# Fitting a nanobody to a marine phosphatase-domain protein

Our target was a protein containing a tyrosine-specific protein phosphatase domain, from a marine sediment metagenome. The sequence we used may represent just one domain of it. The site was a largely helical surface with a strand alongside, mixing charged, polar and hydrophobic side chains.

The target: MPRKSEPFTWIIKGKLAASWWPDIPILETYKKEGISVIINCSEFNNRKDVQDIFKYYHINVADYGLPTDKQIGYFLTICEKHGLNDEAIVVHCVAGCGRTGQFVVAWGAKNGYILKIWTP

The starting nanobody: QVQLQESGGGLVQAGGSLRLSCAGSGRTDDIVEMAWFRQAPGKEREFVSSILLFDDVAVYRDSVKGRFTIARDNAANAVYLQMNSLKPEDTAVYYCAARDYLYLRYYWGQGTQVTVSS

The two are predicted to dock like this:
Amino acid sequence: MPRKSEPFTWIIKGKLAASWWPDIPILETYKKEGISVIINCSEFNNRKDVQDIFKYYHINVADYGLPTDKQIGYFLTICEKHGLNDEAIVVHCVAGCGRTGQFVVAWGAKNGYILKIWTP
Amino acid sequence: QVQLQESGGGLVQAGGSLRLSCAGSGRTDDIVEMAWFRQAPGKEREFVSSILLFDDVAVYRDSVKGRFTIARDNAANAVYLQMNSLKPEDTAVYYCAARDYLYLRYYWGQGTQVTVSS
Repeated sequence: MPRKSEPFTWIIKGKLAASWWPDIPILETYKKEGISVIINCSEFNNRKDVQDIFKYYHINVADYGLPTDKQIGYFLTICEKHGLNDEAIVVHCVAGCGRTGQFVVAWGAKNGYILKIWTP
Repeated sequence: QVQLQESGGGLVQAGGSLRLSCAGSGRTDDIVEMAWFRQAPGKEREFVSSILLFDDVAVYRDSVKGRFTIARDNAANAVYLQMNSLKPEDTAVYYCAARDYLYLRYYWGQGTQVTVSS
């Protein structure tokens, strides 16, 4: 479900954040908030804009598409490995809640969180 | 099922190097990560390094960063762990592990002993 106004939101502070496609102000928010890792779940690749500062993963899910089980497995593995080093992660797509939301829900289920912002 | 075969362990003096190799066979299409873990006597098995197979991104335990390098060998369908500047604290049985995407479960090799003498 689309959300109008939150370009960056912590799902669990210090662990996982969700974001719109990052322009320069949003990237400065990533730096300020201590984000080390970006997971881009859109069909567009922004590696060139961010790779000098952030560890970067691209999981290409088409607009209006759902992530595959393999894409969800990759996402969860990335989150686990960087979590071992206490590295905070942001997941983003282009505009919003859809594809990003699917990954956030999967993360919550895997890690035993009740994600009221994204589920109820 | 995936089967894993490790090699390259042995005895080396502190400051030395070893290269561990792990070849995977069987159902490798379902694998999202290849990893190295280690276990010293009386301790729990601990993560050392992994490579994420989607885009070959490497992840390291902080204590081995800069000394160990994980890489995939495209020609041999294998991963290896180059271990430099070895310390006695690196002494352990090193296990290769592969993780499938569906259950996120590790399949384990038999392990190879690495012993670093002071």

Every structure and every effect on binding came from computation, with nothing measured at the bench. A script chose the mutations and applied them to the best design so far, which I'll call the incumbent.

Numbering runs sequentially along each chain, without an antibody scheme. I'll always label the target's residues, so all others belong to the nanobody, whose binding loops are CDR1, CDR2 and CDR3.

## The leucines of CDR2 and CDR3

We began with Leu52→Asp and Leu102→Lys. Leu52, in CDR2, rested against target Tyr57, while Leu102, in CDR3, only grazed target Asp69. Here's the takeaway for this pair: predicted binding deteriorated. The mutant had no reliable placement on the target. A charge beside an aromatic ring may have been costly, though either mutation could have been responsible.

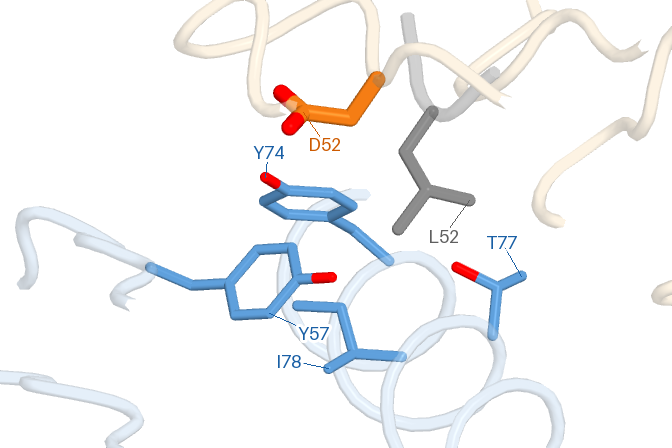
Leu52→Asp near target Tyr57, Tyr74, Thr77 and Ile78, with the old side chain gray, the new one orange and target residues blue. These views use one predicted model apiece and draw its polar contacts as dashes; the text counts only contacts that most of the models share.

Next came Leu53→Lys with Leu102→Ala. Leu53, in CDR2, had no consistent partner, and Leu102 had only its brush with target Asp69. After these mutations, the predicted affinity was lower. The binding geometry was uncertain, and the sparse original contacts didn't explain the loss.

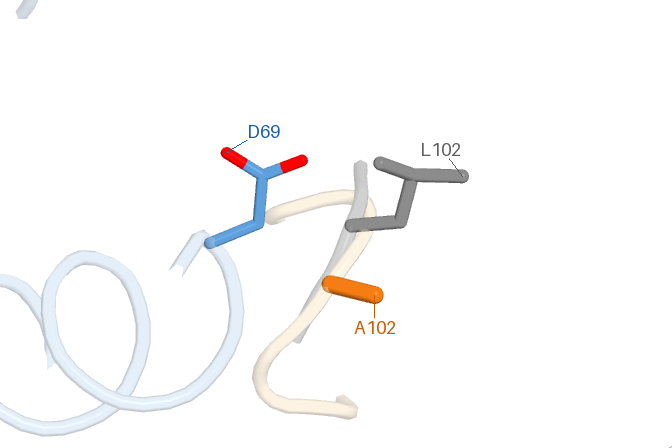
Leu102→Ala beside target Asp69.

## The charged side of the helix

Leu53→Phe was then paired with Arg99→Val. Unlike the unengaged Leu53, Arg99 in CDR3 formed a salt bridge with target Glu80, although it also lay near the positive target Lys81. Basically, the pair pushed modelled binding downward. No dependable complex emerged. Valine cannot form a salt bridge, which offered one plausible explanation.

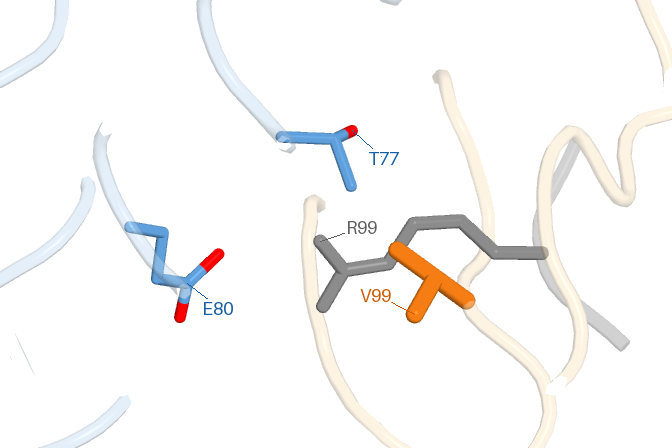
Arg99→Val with target Thr77 and Glu80.

Over in CDR1, we had Asp29→Tyr and Glu33→Gln. Asp29 shared a backbone hydrogen bond with target Lys70. Glu33 lay against target Thr77 and Lys81, forming a salt bridge with the lysine. This mutant's predicted interaction lost strength against the incumbent. Its contacts were unresolved, but neutralizing the glutamate may have contributed.

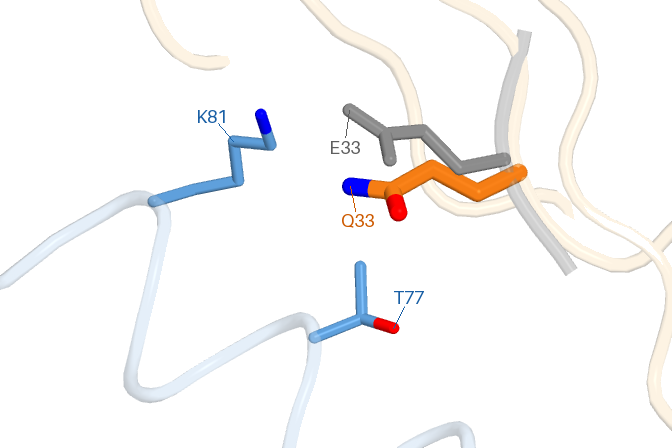
Glu33→Gln overlaid on the incumbent's pose, with target Thr77 and Lys81.

Phe54→Met and Arg99→Ile replaced a CDR2 ring that leaned on target Tyr74 and the arginine that paired with target Glu80. The takeaway here: computed binding deteriorated, so the starting design remained the incumbent. With no trustworthy structure, I can only suggest that the missing salt bridge mattered again.

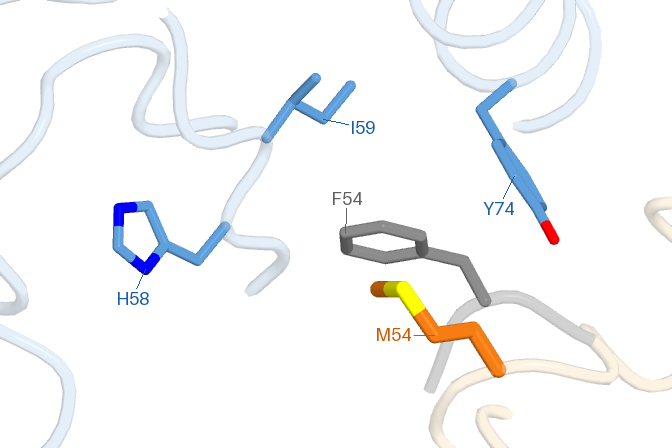
Phe54→Met superimposed on the incumbent's pose, with target His58, Ile59 and Tyr74.

## Where strand meets helix

Now consider Asp55→Phe and Val57→Thr, both in CDR2. Asp55 merely skimmed target Arg47, Tyr56, Tyr57 and His58, while Val57 sat against target Tyr57. After these mutations, the predicted affinity was higher, and this mutant became the incumbent.

Phe55 nestled among target Tyr57, Ile59, Tyr74 and Ile78, and Thr57 kept the valine's contact. Farther away, Val59 reached target His82, and framework Asp62 gained hydrogen bonding to target Asn85. A nonpolar ring probably suited that hydrophobic patch better than a carboxylate, which prefers water, although the threonine may also have helped.

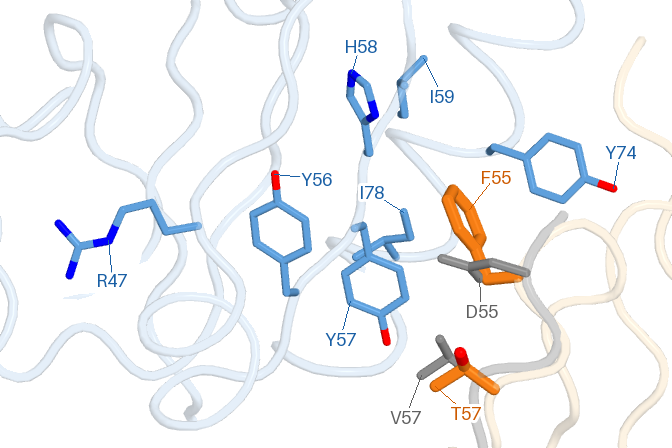
Asp55→Phe and Val57→Thr among target residues including Tyr57, Ile59, Tyr74 and Ile78.

On that background came Glu33→Asp and Arg99→Ser. The old residues formed salt bridges with target Lys81 and Glu80, respectively. Basically, these mutations pushed predicted binding sharply downward. The mutant could not be positioned with confidence. Shortening one charged side chain and removing the other may have undone both bridges.

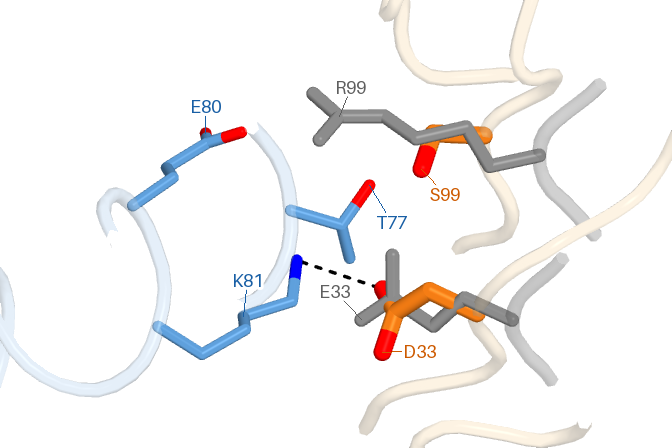
Glu33→Asp and Arg99→Ser with target Thr77, Glu80 and Lys81.

Phe55→Asp and Arg99→Lys exchanged the ring in the hydrophobic patch and the partner of target Glu80. The modelled interaction lost strength against the incumbent. Lys99 preserved the salt bridge, but Asp55 scarcely reached target Tyr57. Although Phe54 picked up target His58 and Ile59, Val59 left target His82, and Tyr60 and Asp62 lost their backbone hydrogen bonds with target Asn85. That pattern pointed toward position 55, without clearing the lysine.

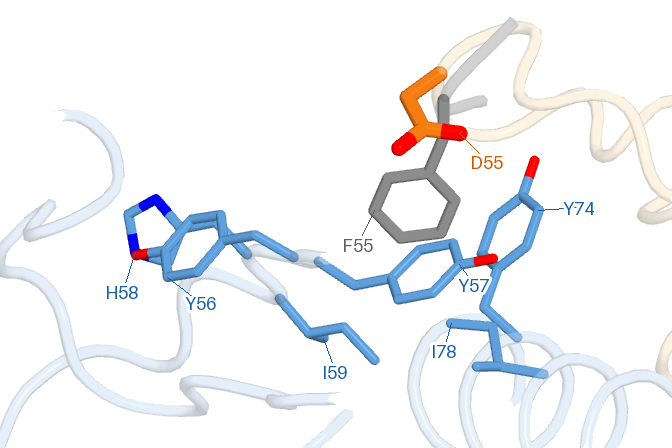
Phe55→Asp with target Tyr57, Ile59, Tyr74, Ile78 and their neighbours.

What about Phe55→Tyr with Tyr101→Ile? Phe55 occupied that same patch, and Tyr101 in CDR3 lay across target Asp69 and Lys70. Here's the takeaway: predicted binding deteriorated badly. No credible arrangement was found. Burying a hydroxyl, losing the broad CDR3 ring, or both could have been the cause.

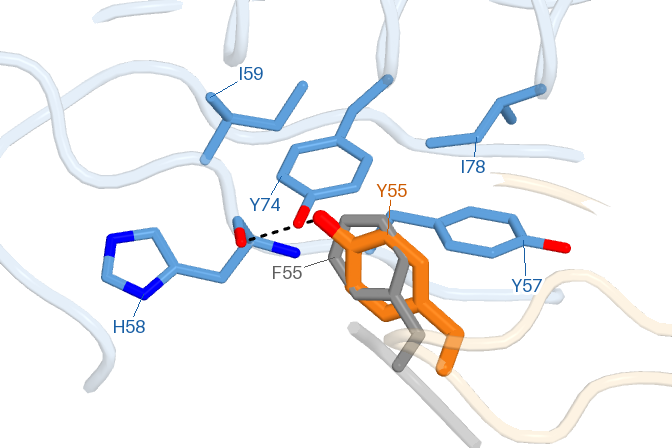
Phe55→Tyr with target Tyr57, His58, Ile59, Tyr74 and Ile78.

## Along the helix face

Val32→Ile and Phe54→Leu came next. Val32, in CDR1, touched target Lys70 and Tyr74, and Phe54 met that tyrosine through both packing and a backbone hydrogen bond. After these mutations, the expected affinity was higher, and both were carried forward.

Ile32 added a contact with target Gly73, while Leu54 preserved the interactions with target Tyr74. Target Thr77 also gained packing from Leu52 and a hydrogen bond from Arg99. The loops seemed to fit the helix more snugly, though neither mutation could claim the credit alone.

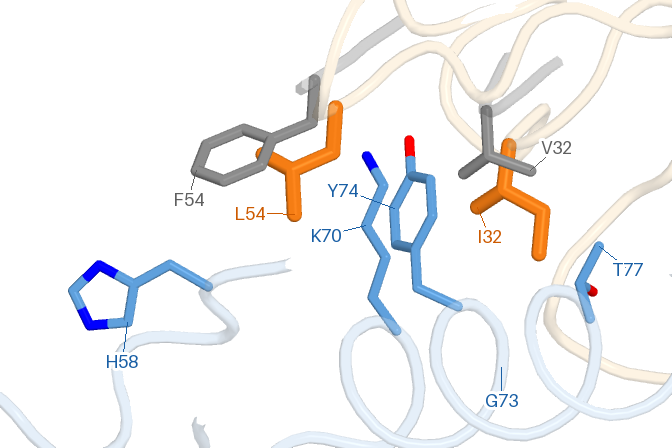
Val32→Ile and Phe54→Leu with target His58, Lys70, Gly73, Tyr74 and Thr77.

Then we had Ile32→Trp and Tyr106→His. Ile32 fitted against target Lys70, Gly73 and Tyr74, and Tyr106 in CDR3 hydrogen-bonded to target Lys81. Put simply, the pair drove computed binding far downward. The complex was too uncertain to interpret. Tryptophan may have been too bulky, or histidine too short to reach the lysine.

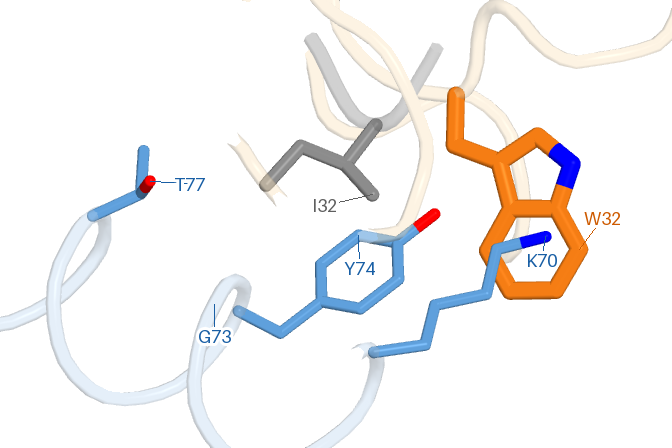
Ile32→Trp laid onto the incumbent's pose, with target Lys70, Gly73, Tyr74 and Thr77.

Thr57→Val and Arg99→Asn altered a contact with target Tyr57 and the arginine's links to target Thr77 and Glu80. This mutant's predicted interaction lost a great deal of strength against the incumbent. Its orientation was unreliable. Since valine had made the same contact as threonine earlier, the short, neutral asparagine was the likelier culprit.

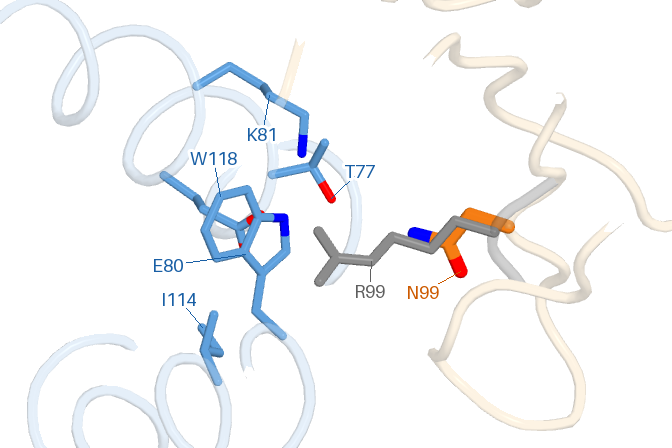
Arg99→Asn overlaid on the incumbent's pose, near target residues including Thr77, Glu80 and Lys81.

## The rim and the aromatic contacts

Leu102→Arg came alone, at a position that by then had no persistent contact with the target. The takeaway for this mutation: predicted binding improved, and the mutant became the incumbent. Arg102 had no regular partner either, so the contacts didn't explain the gain.

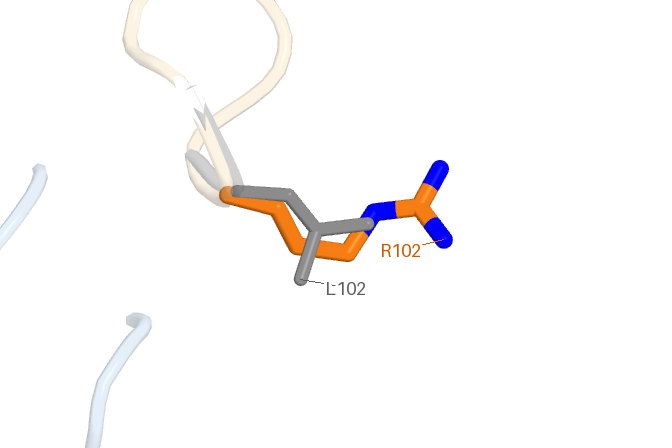
Leu102→Arg, with no target residue close enough to draw.

Back in CDR2 came Leu53→Phe and Leu54→Ile. Leu53 just brushed target Tyr74, whereas Leu54 pressed against it and shared a backbone hydrogen bond. After these mutations, the modelled affinity was much lower. No convincing pose resulted. Isoleucine branches close to the backbone and might have distorted the loop, but Phe53 had also appeared in an earlier losing pair.

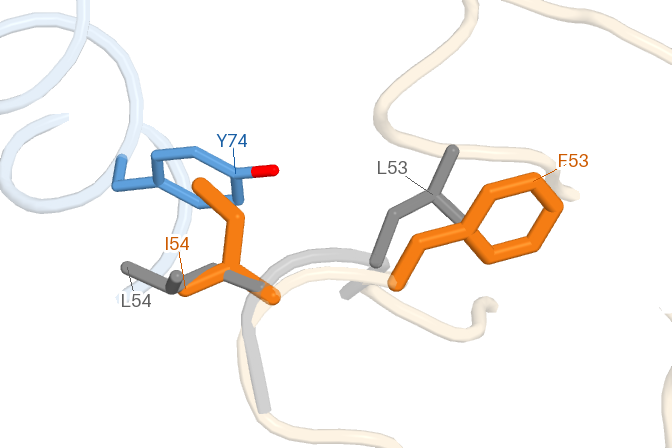
Leu53→Phe and Leu54→Ile superimposed on the incumbent's pose beside target Tyr74.

Phe55→Met replaced a ring that now touched target Tyr57, His58, Ile59, Tyr74 and Ile78. Basically, it moved predicted binding almost nowhere, and the incumbent stayed. Met55 retained only target Tyr57 and His58, Leu54 picked up target Ile59, and Asp62 approached the similarly charged target Glu87. A flexible hydrophobic residue was apparently enough, perhaps with its neighbour's help.

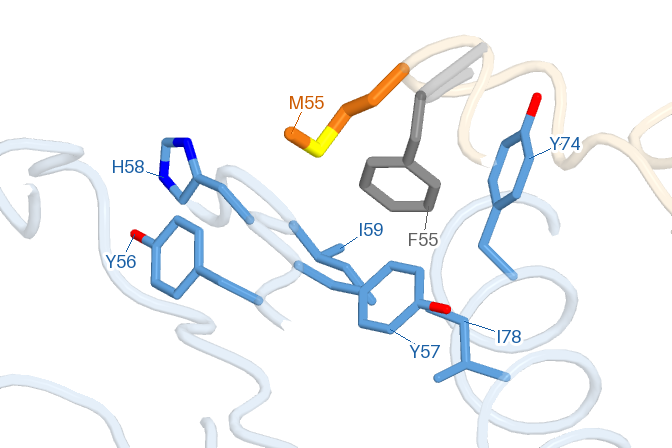
Phe55→Met with target Tyr56, Tyr57, His58, Ile59, Tyr74 and Ile78.

Ile32→Thr and Tyr101→Asn changed residues that both rested on target Lys70. Ile32 also met target Gly73 and Tyr74, and Tyr101 met target Asp69. The computed interaction was far weaker than the incumbent's. The new contacts could not be established, but smaller, more polar side chains plausibly covered the helix less well.

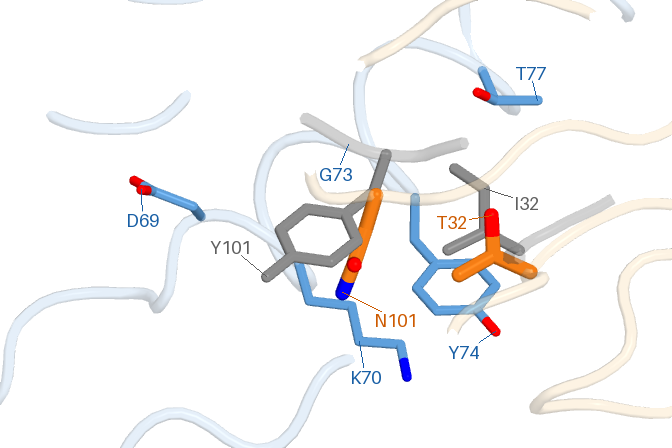
Ile32→Thr and Tyr101→Asn laid onto the incumbent's pose, with target Asp69, Lys70, Gly73, Tyr74 and Thr77.

## The whole interface

The best design carried Val32→Ile, Phe54→Leu, Asp55→Phe, Val57→Thr and Leu102→Arg. It was predicted to bind far better than the start, with a confidently modelled interface.

Its sequence: QVQLQESGGGLVQAGGSLRLSCAGSGRTDDIIEMAWFRQAPGKEREFVSSILLLFDTAVYRDSVKGRFTIARDNAANAVYLQMNSLKPEDTAVYYCAARDYRYLRYYWGQGTQVTVSS

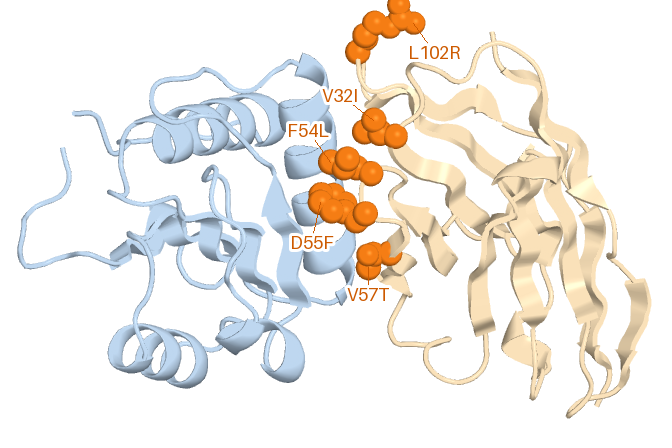
The final complex, with the target pale blue, the nanobody pale orange and side chains that differ from the start as orange spheres.

So what did this target want? The predictions favored a hydrophobic side chain at position 55, phenylalanine or methionine, facing the strand around target Tyr57. Along the helix, they favored Ile32 together with Leu54 around target Tyr74, and keeping the Tyr101 ring against target Asp69 and Lys70. They also favored long, complementary charges, with Glu33 facing target Lys81 and Arg99 facing target Glu80. Arginine beat leucine at 102 for no visible reason. Leu104 and framework residues Phe47, Tyr60, Arg61 and Asp62 supplied further contacts but were never varied.

Most mutations came in pairs, so the cautions are inferences. The predictions argued against shortening or neutralizing the salt-bridge partners, placing aspartate at 55, putting a very bulky or polar residue at 32, and giving up the ring at 101.